# Changing a nanobody against Pseudomonas aeruginosa glycine cleavage system H protein 1

The target was glycine cleavage system H protein 1 from Pseudomonas aeruginosa.

Target sequence: MSKLRFTTDHEWLRQDDDGLLTVGITAYAQDALGDVVFVQLPELGEHAAGSEVAVLESVKAASNILMPLDGEVVAINDALPDAPELVNQDPLGEAWFFRFRPADAGAWEKLLDQAAYDRLLNANADA

Starting nanobody, numbered sequentially rather than by an antibody scheme: DVQLQASGGGSVQAGGSLRLSCVASQNDIKDFAMGWYRQVPGSQRERVALIQGTYIKYAGSVEGRFTISRDNAKNSIYLQMNNLKPEDSAVYYCRAIDDGDYWGQGTQVTVSS

Predicted complex (target, then binder):
């Protein structure tokens, strides 16, 4: 089974060995945003799915990162506020945003797999 | 625990072509995010090409000249590099991302003018 899942808001989630989920934005989302100049990361602690937990600003636009599932943010990537350009340089690796413990481990299965995310991207390109 | 082996580097004259290959030690790479990166000594590693599902993205400096492809049956990705320029000279690395972040050993590409 793939360890990567996605949201309709262009977030990727990686399932780590310790049951934590690492969150960032997809390469598609990074490309659409352009040059990122500001990142605000979530506060540690519990957040409800759909709440606005982070902010990205580019020269083109501002965007919110939504909490993908109910859970507890346990770590943030402190490098990002000091070096927002990491989001452009390595969105799938060094520019992870936060790690959280999902409240319900079964919610992972409801996230988009790669095929479903590919279909979402195709539908957006047609719009 | 994925091991990646890159090959296909070498020396070419400007305008020439090379094809890099990267073979994964495990089967089932179809859902990995994979890519090619390059590094010149003293510089940061630069993303050259990425494939994530059906999404493919190139660095602006190589777009139109380089093509990434994936062959799931051979557990491999490739980088076809055409119209090579001296500034393309670097060590090239393949990368895979799934449950972890895995890097291959580099393969040297040298383009002389």
């Amino acid at each position: 089974m793939s360890k990567l899942r996605f949201t309709t808001d262009h977030e990727w989630l990686r399932q780590d060995d310790d049951g934590l989920l690492t969150v960032g934005i997809t390469a598609y989302a990074q490309d659409a945003l352009g040059d990122v100049v500001f990142v605000q990361l979530p506060e540690l602690g519990e957040h409800a799915a759909g709440s606005e937990v982070a902010v990205l600003e580019s020269v083109k636009a501002a965007s919110n990162i939504l909490m993908p599932l109910d859970g507890e943010v346990v770590a943030i990537n402190d490098a990002l506020p000091d070096a927002p350009e990491l989001v452009n340089q390595d969105p799938l690796g060094e520019a992870w945003f936060f790690r959280f413990r999902p409240a319900d481990a079964g919610a992972w299965e409801k996230l988009l797999d790669q095929a479903a995310y590919d279909r979402l991207l195709n539908a957006n390109a047609d719009a | 625990d994925v091991q990646l082996q890159a090959s296909g580097g070498g020396s070419v004259q400007a305008g020439g072509s090379l094809r890099l290959s990267c073979v994964a030690s495990q089967n089932d790479i179809k859902d990995f995010a994979m890519g090619w990166y390059r590094q010149v000594p003293g510089s940061q590693r630069e993303r050259v090409a990425l494939i994530q599902g059906t999404y493919i993205k190139y660095a602006g400096s190589v777009e139109g000249r380089f093509t990434i492809s994936r062959d799931n049956a051979k557990n491999s990705i490739y980088l076809q590099m055409n119209n090579l320029k001296p500034e393309d000279s670097a060590v090239y690395y393949c990368r895979a991302i799934d449950d972890g972040d895995y890097w291959g050993q580099g393969t040297q590409v040298t383009v002389s003018s």

All structures and shifts in binding described here were computed, and none was checked by experiment.

## Design 1: T54N+K57Y

With T54N+K57Y, both in CDR2, the nanobody was predicted to bind better. N54, like the threonine, lay against target D118 and made a backbone hydrogen bond to it. Y57 still touched target D31 but could not form the lysine's salt bridge.

Elsewhere, binder R47 gained a hydrogen bond to the backbone of target N88, binder Q52 settled against target A27, and binder D98 lost its hold on target K3. Neither change could be credited alone, and both went into the working design.

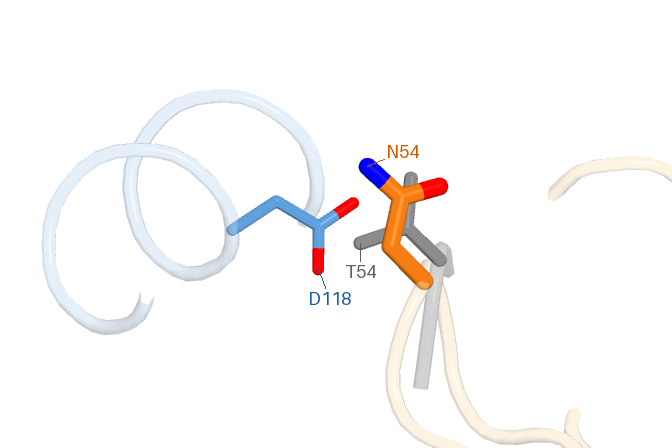
T54N beside target D118, with the old side chain in gray, the new one in orange and the target in blue. Throughout, dashed lines are the polar contacts of just the one model drawn; the text goes by what most predictions agree on, which may be fewer bonds.

## Design 2: D31S+Q52I

D31S+Q52I gave a far poorer predicted binder and was dropped. Binder D31 in CDR1 had rested on target S2. Q52 in CDR2 had touched target A27 and L92 and hydrogen-bonded to the A27 backbone.

The variant could not be placed reliably on the target. Isoleucine has no side-chain amide to make that bond, which is a plausible cause, although the shorter serine may also have mattered.

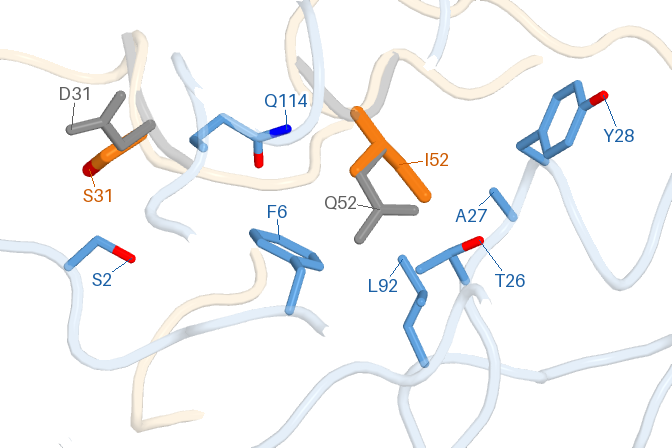
D31S+Q52I laid onto the earlier pose, near target S2, A27 and L92.

## Design 3: F32Y+Y57K

Predicted binding improved with F32Y+Y57K, and this became the working design. Returning to lysine at 57 restored the salt bridge with target D31. Position 32 in CDR1 had no steady target contact with either ring. Binder D98 gained hydrogen bonds to the backbone of target K3 and L4, while binder R47, Q52 and Y55 lost some contact with target N88, A27 and D31, respectively.

A positive charge suits an aspartate partner, but the first design had improved while giving up this same bridge. An indirect contribution from Y32 therefore remained possible.

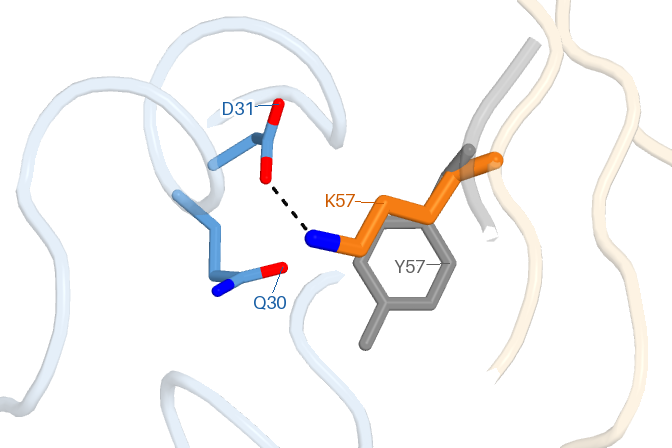
Y57K next to target Q30 and D31.

## Design 4: D99W

D99W in CDR3 made the nanobody much less likely to bind, by the model, and was not kept. The aspartate had lain against target K3, and with tryptophan no dependable complex emerged. A small acidic residue is a natural neighbor for lysine, whereas the bulky indole may have crowded the target's N-terminus or reshaped the binder loop.

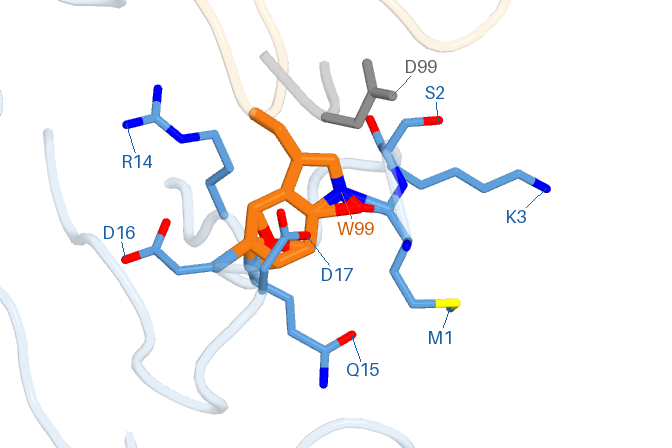
D99W with target M1 to K3 and R14 to D17.

## Design 5: A33P

The CDR1 change A33P reduced predicted binding, so alanine stayed. It had only grazed target L92, while proline sat against both target L4 and L92. However, binder D98 lost its contact with target S2, including a hydrogen bond, as well as its bond to the target K3 backbone. The extra hydrophobic contact apparently did not pay for the polar interactions it disturbed.

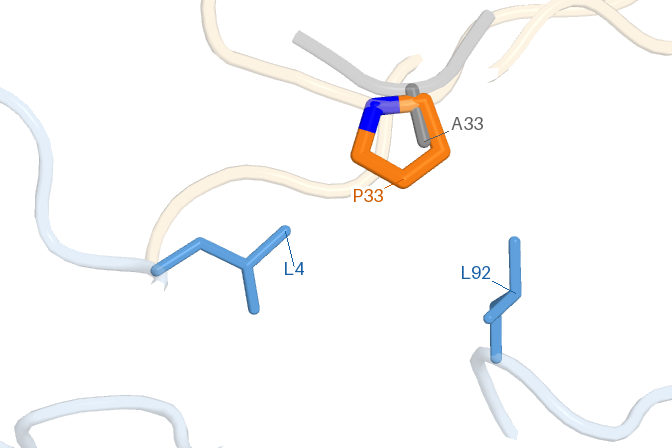
A33P alongside target L4 and L92.

## Design 6: M34V

M34V, also in CDR1, was predicted to bind better and joined the working design. Neither side chain touched the target consistently. Binder Q52 regained close contact with target A27, and binder D31 came away from target S2.

These contacts did not clearly explain the gain. This position usually points into a nanobody's core, so valine may have adjusted how the loops were supported.

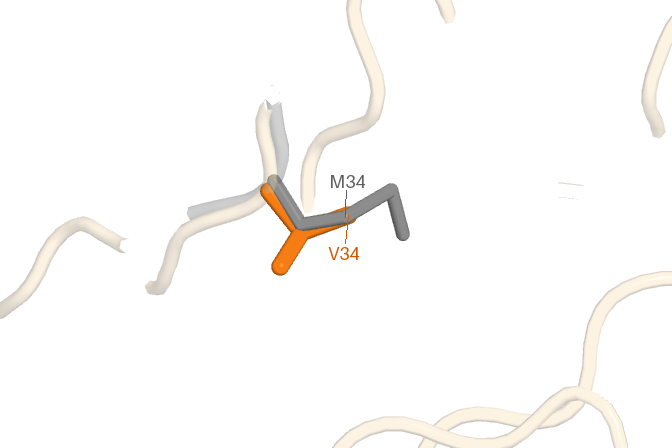
M34V, with no target residue near enough to be drawn.

## Design 7: R95K+D98L

Predicted binding fell sharply with R95K+D98L in CDR3, and the pair was discarded. R95 had formed a salt bridge with target D90, and D98 had hydrogen-bonded to target S2 and the K3 backbone. The new binding geometry was uncertain.

Lysine keeps the charge but lacks arginine's reach and forked hydrogen bonding, and a leucine side chain cannot hydrogen-bond at all. Either loss could have been responsible.

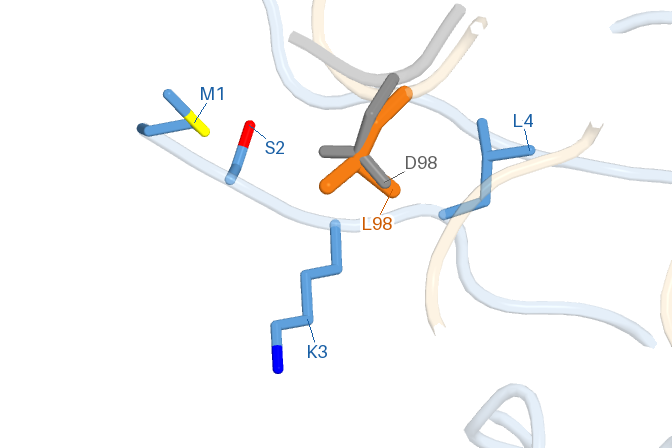
D98L beside target M1, S2, K3 and L4.

## Design 8: G53Y+Y55R

The CDR2 pair G53Y+Y55R was predicted to bind far worse and was set aside. G53 had made only glancing contact with target Q114 and D118. Y55 had lain across target A27, Y28 and D31, with a hydrogen bond to that aspartate.

No trustworthy pose was found. A ring may not have fitted where glycine sat, and arginine may have covered the target helix poorly, but this design could not separate the two.

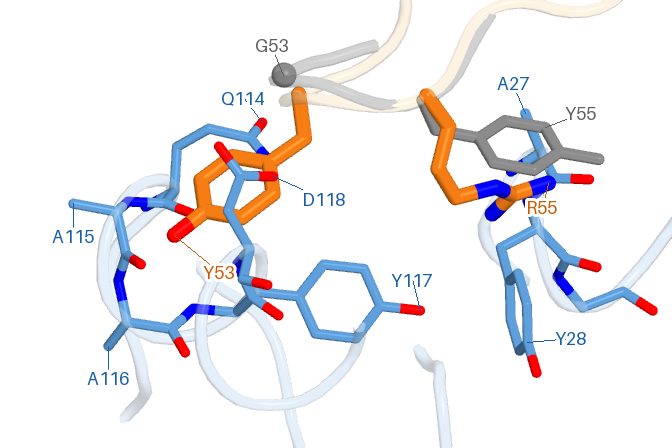
G53Y+Y55R superimposed on the earlier pose, near target A27, Y28, Q114 and D118.

## Design 9: N54R+R95S

N54R+R95S produced a much poorer predicted binder, leaving the working design as it was. N54 had contacted target D118, and R95 had paired with target D90. Arginine near D118 might look attractive, but the variant had no well-defined placement to show such a pairing. Serine could not replace the D90 salt bridge, which offered one likely explanation without clearing N54R.

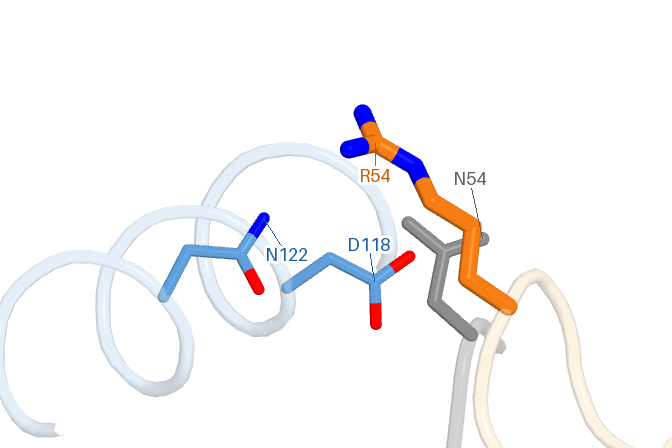
N54R overlaid on the earlier pose, with target D118 and N122.

## Design 10: Y55R

On its own, Y55R greatly reduced predicted binding and was rejected. The tyrosine's seat on target A27, Y28 and D31 gave way to an unreliable complex, so this change was damaging even without G53Y. Although arginine could in principle pair with target D31, this stretch of helix seemed to need a flat ring more than another positive charge.

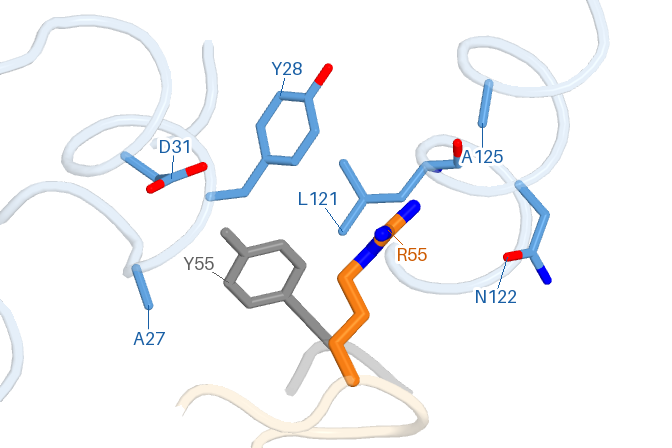
Y55R among target A27, Y28, D31 and L121.

## Design 11: L50I+D98P

By the model, L50I+D98P was far less likely to bind, and neither change was carried forward. L50 in CDR2 had leaned on target L92, while D98 had held target S2 and K3. The variant's position on the target was unresolved.

Proline removes the carboxylate and constrains the backbone, and isoleucine's earlier branch could spoil the fit to L92. Their shares of the loss were unknown.

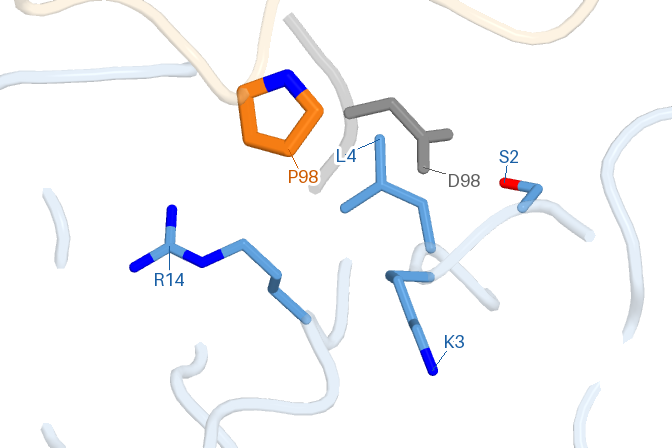
D98P mapped onto the earlier pose, near target S2, K3, L4 and R14.

## Design 12: R95G

R95G was predicted to bind much worse, so arginine remained. Glycine removed the side chain that had bridged to target D90, and no convincing pose survived. This single change showed that R95 mattered in its own right. The charge pair was the likeliest reason, though glycine may also have loosened the base of CDR3.

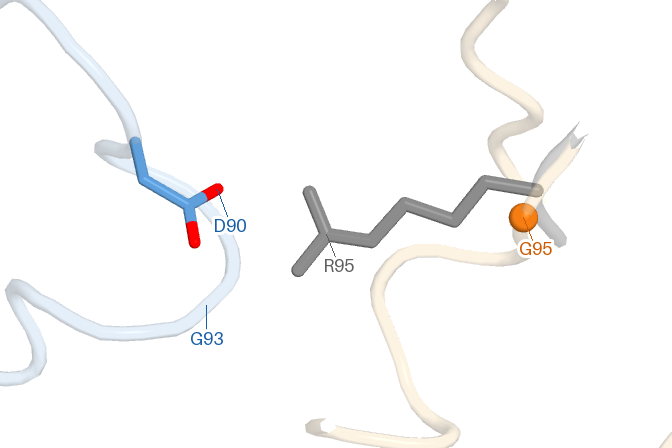
R95G placed on the earlier pose, with target D90 and G93.

## Design 13: Y55F

Y55F made a better predicted binder and became the working design. Phenylalanine kept the contacts with target A27, Y28 and D31 while giving up the hydrogen bond to D31.

Read alongside Y55R, this suggested that the ring did the useful work. A hydroxyl has to shed water to enter an interface, and its hydrogen bond does not always repay that cost.

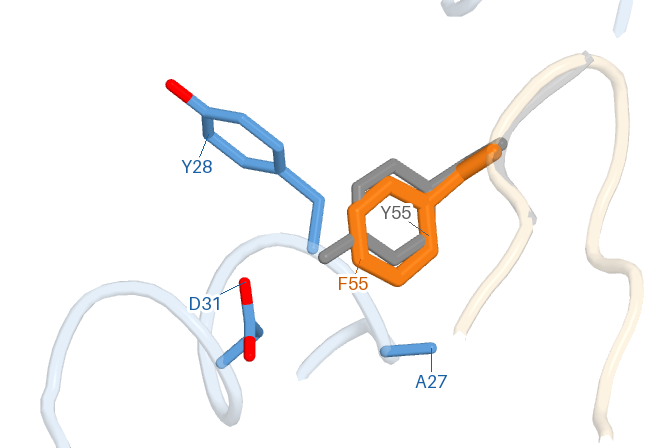
Y55F against target A27, Y28 and D31.

## Design 14: Q52E+F55Y

Predicted binding was heavily reduced by Q52E+F55Y, which was not adopted. E52 kept the hydrogen bond to the target A27 backbone and the contact with L92, but now rested on target T26 instead of A27. Y55 touched target A27 and Y28 and again hydrogen-bonded to target D31.

Reversing Y55F probably explained only part of so large a drop. The rest pointed to Q52E, perhaps because a charge is costly to bury beside a leucine on an already acidic target.

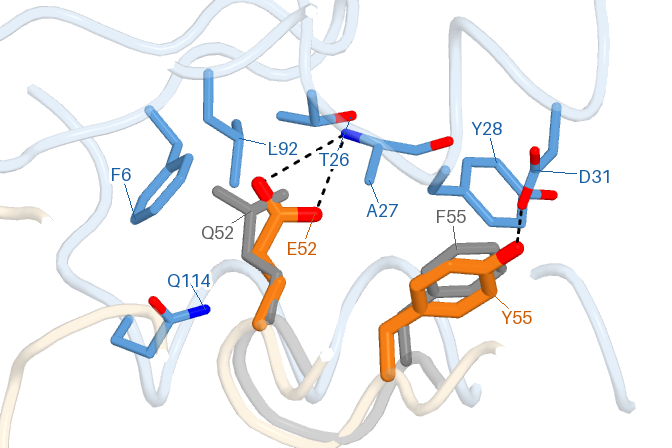
Q52E+F55Y with target T26, A27, Y28, D31 and L92.

## Design 15: N54T

N54T left predicted binding essentially unchanged, and the working design kept asparagine. Both residues touched target D118 and made the backbone hydrogen bond, an interaction that need not depend on the side chain. This also cast doubt on how much T54N had contributed to the first design, although the surrounding sequence differed.

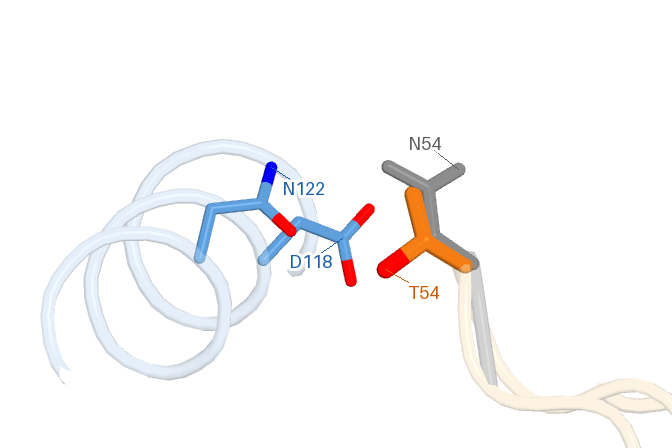
N54T near target D118 and N122.

## Design 16: G53Q

With G53Q the nanobody became a far poorer predicted binder, so glycine was retained. G53 had only brushed target Q114 and D118, yet glutamine left the complex without a reliable arrangement. There may have been no room for a side chain, or the CDR2 turn may have needed backbone angles that favor glycine. Both readings also fitted the design containing G53Y.

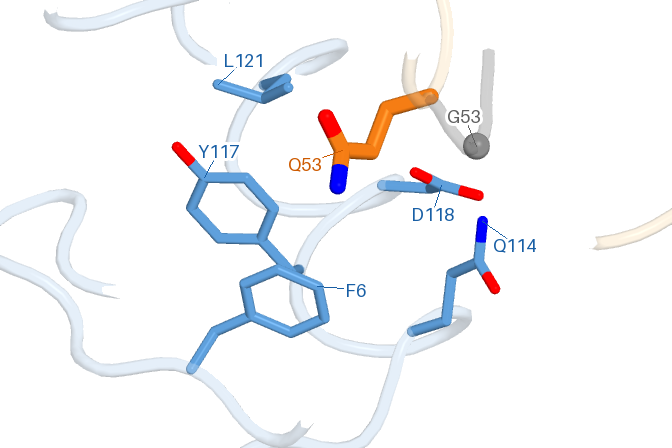
G53Q with target F6, Q114, Y117, D118 and L121.

## Design 17: N54S+F55Y

N54S+F55Y was predicted to bind worse and was not taken up. S54 kept the asparagine's contacts and added a hydrogen bond to target D118. Y55 kept the ring contacts and added one to target D31. The return to tyrosine could have explained the decline by itself, so serine's effect was unclear. Extra hydrogen bonds were no guarantee of a better prediction.

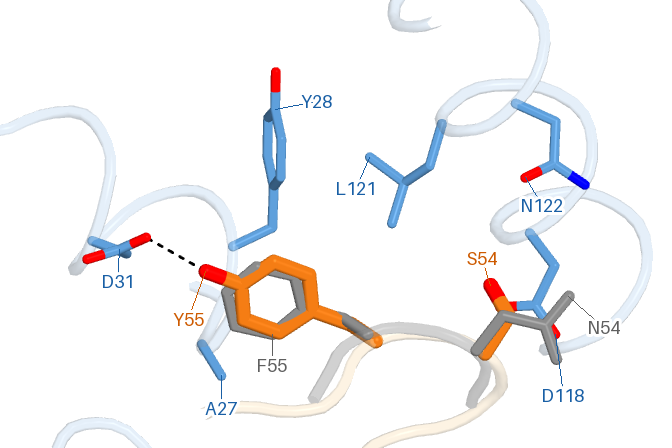
N54S+F55Y near target A27, Y28, D31 and D118.

## The resulting design: F32Y+M34V+T54N+Y55F

Design 13 was the best overall. It was predicted to bind far better than the starting nanobody, and its interface was modelled with confidence.

Final sequence: DVQLQASGGGSVQAGGSLRLSCVASQNDIKDYAVGWYRQVPGSQRERVALIQGNFIKYAGSVEGRFTISRDNAKNSIYLQMNNLKPEDSAVYYCRAIDDGDYWGQGTQVTVSS

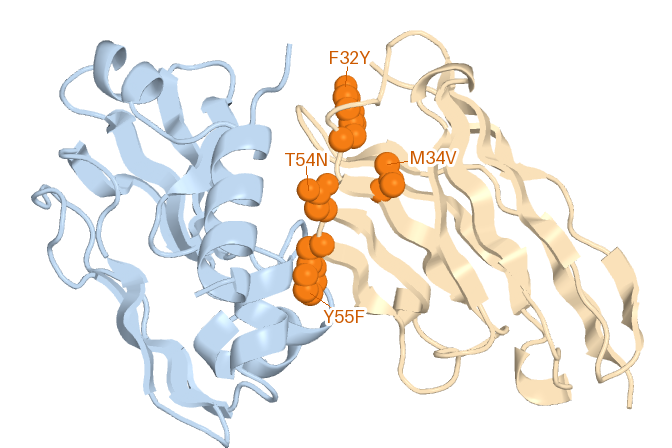
The whole final complex, with the target in pale blue, the binder in pale orange and the side chains that differ from the start as orange spheres.

## What this target wants from a binder

In CDR2, the predictions favored an aromatic ring at 55 against target A27, Y28 and D31, with phenylalanine ahead of tyrosine. They also favored glycine at 53 and, judging from paired changes, a neutral glutamine at 52 between target A27 and L92. Position 54 accepted asparagine or threonine beside target D118. The best design also kept binder K57 paired with target D31, binder L50 on target L92 and framework R47 bonded to target Q30, though none was tested alone.

In CDR3, the predictions favored arginine at 95 opposite target D90, and small acidic residues at 98 and 99 along the target's N-terminus. The evidence for D98 came only from paired changes. Away from direct contact, valine at binder position 34 was preferred to methionine.

The binder changes to avoid, by these predictions, were bulk at 53 or 99, charge at 55 and probably 52, proline at 33 and loss of the arginine at 95.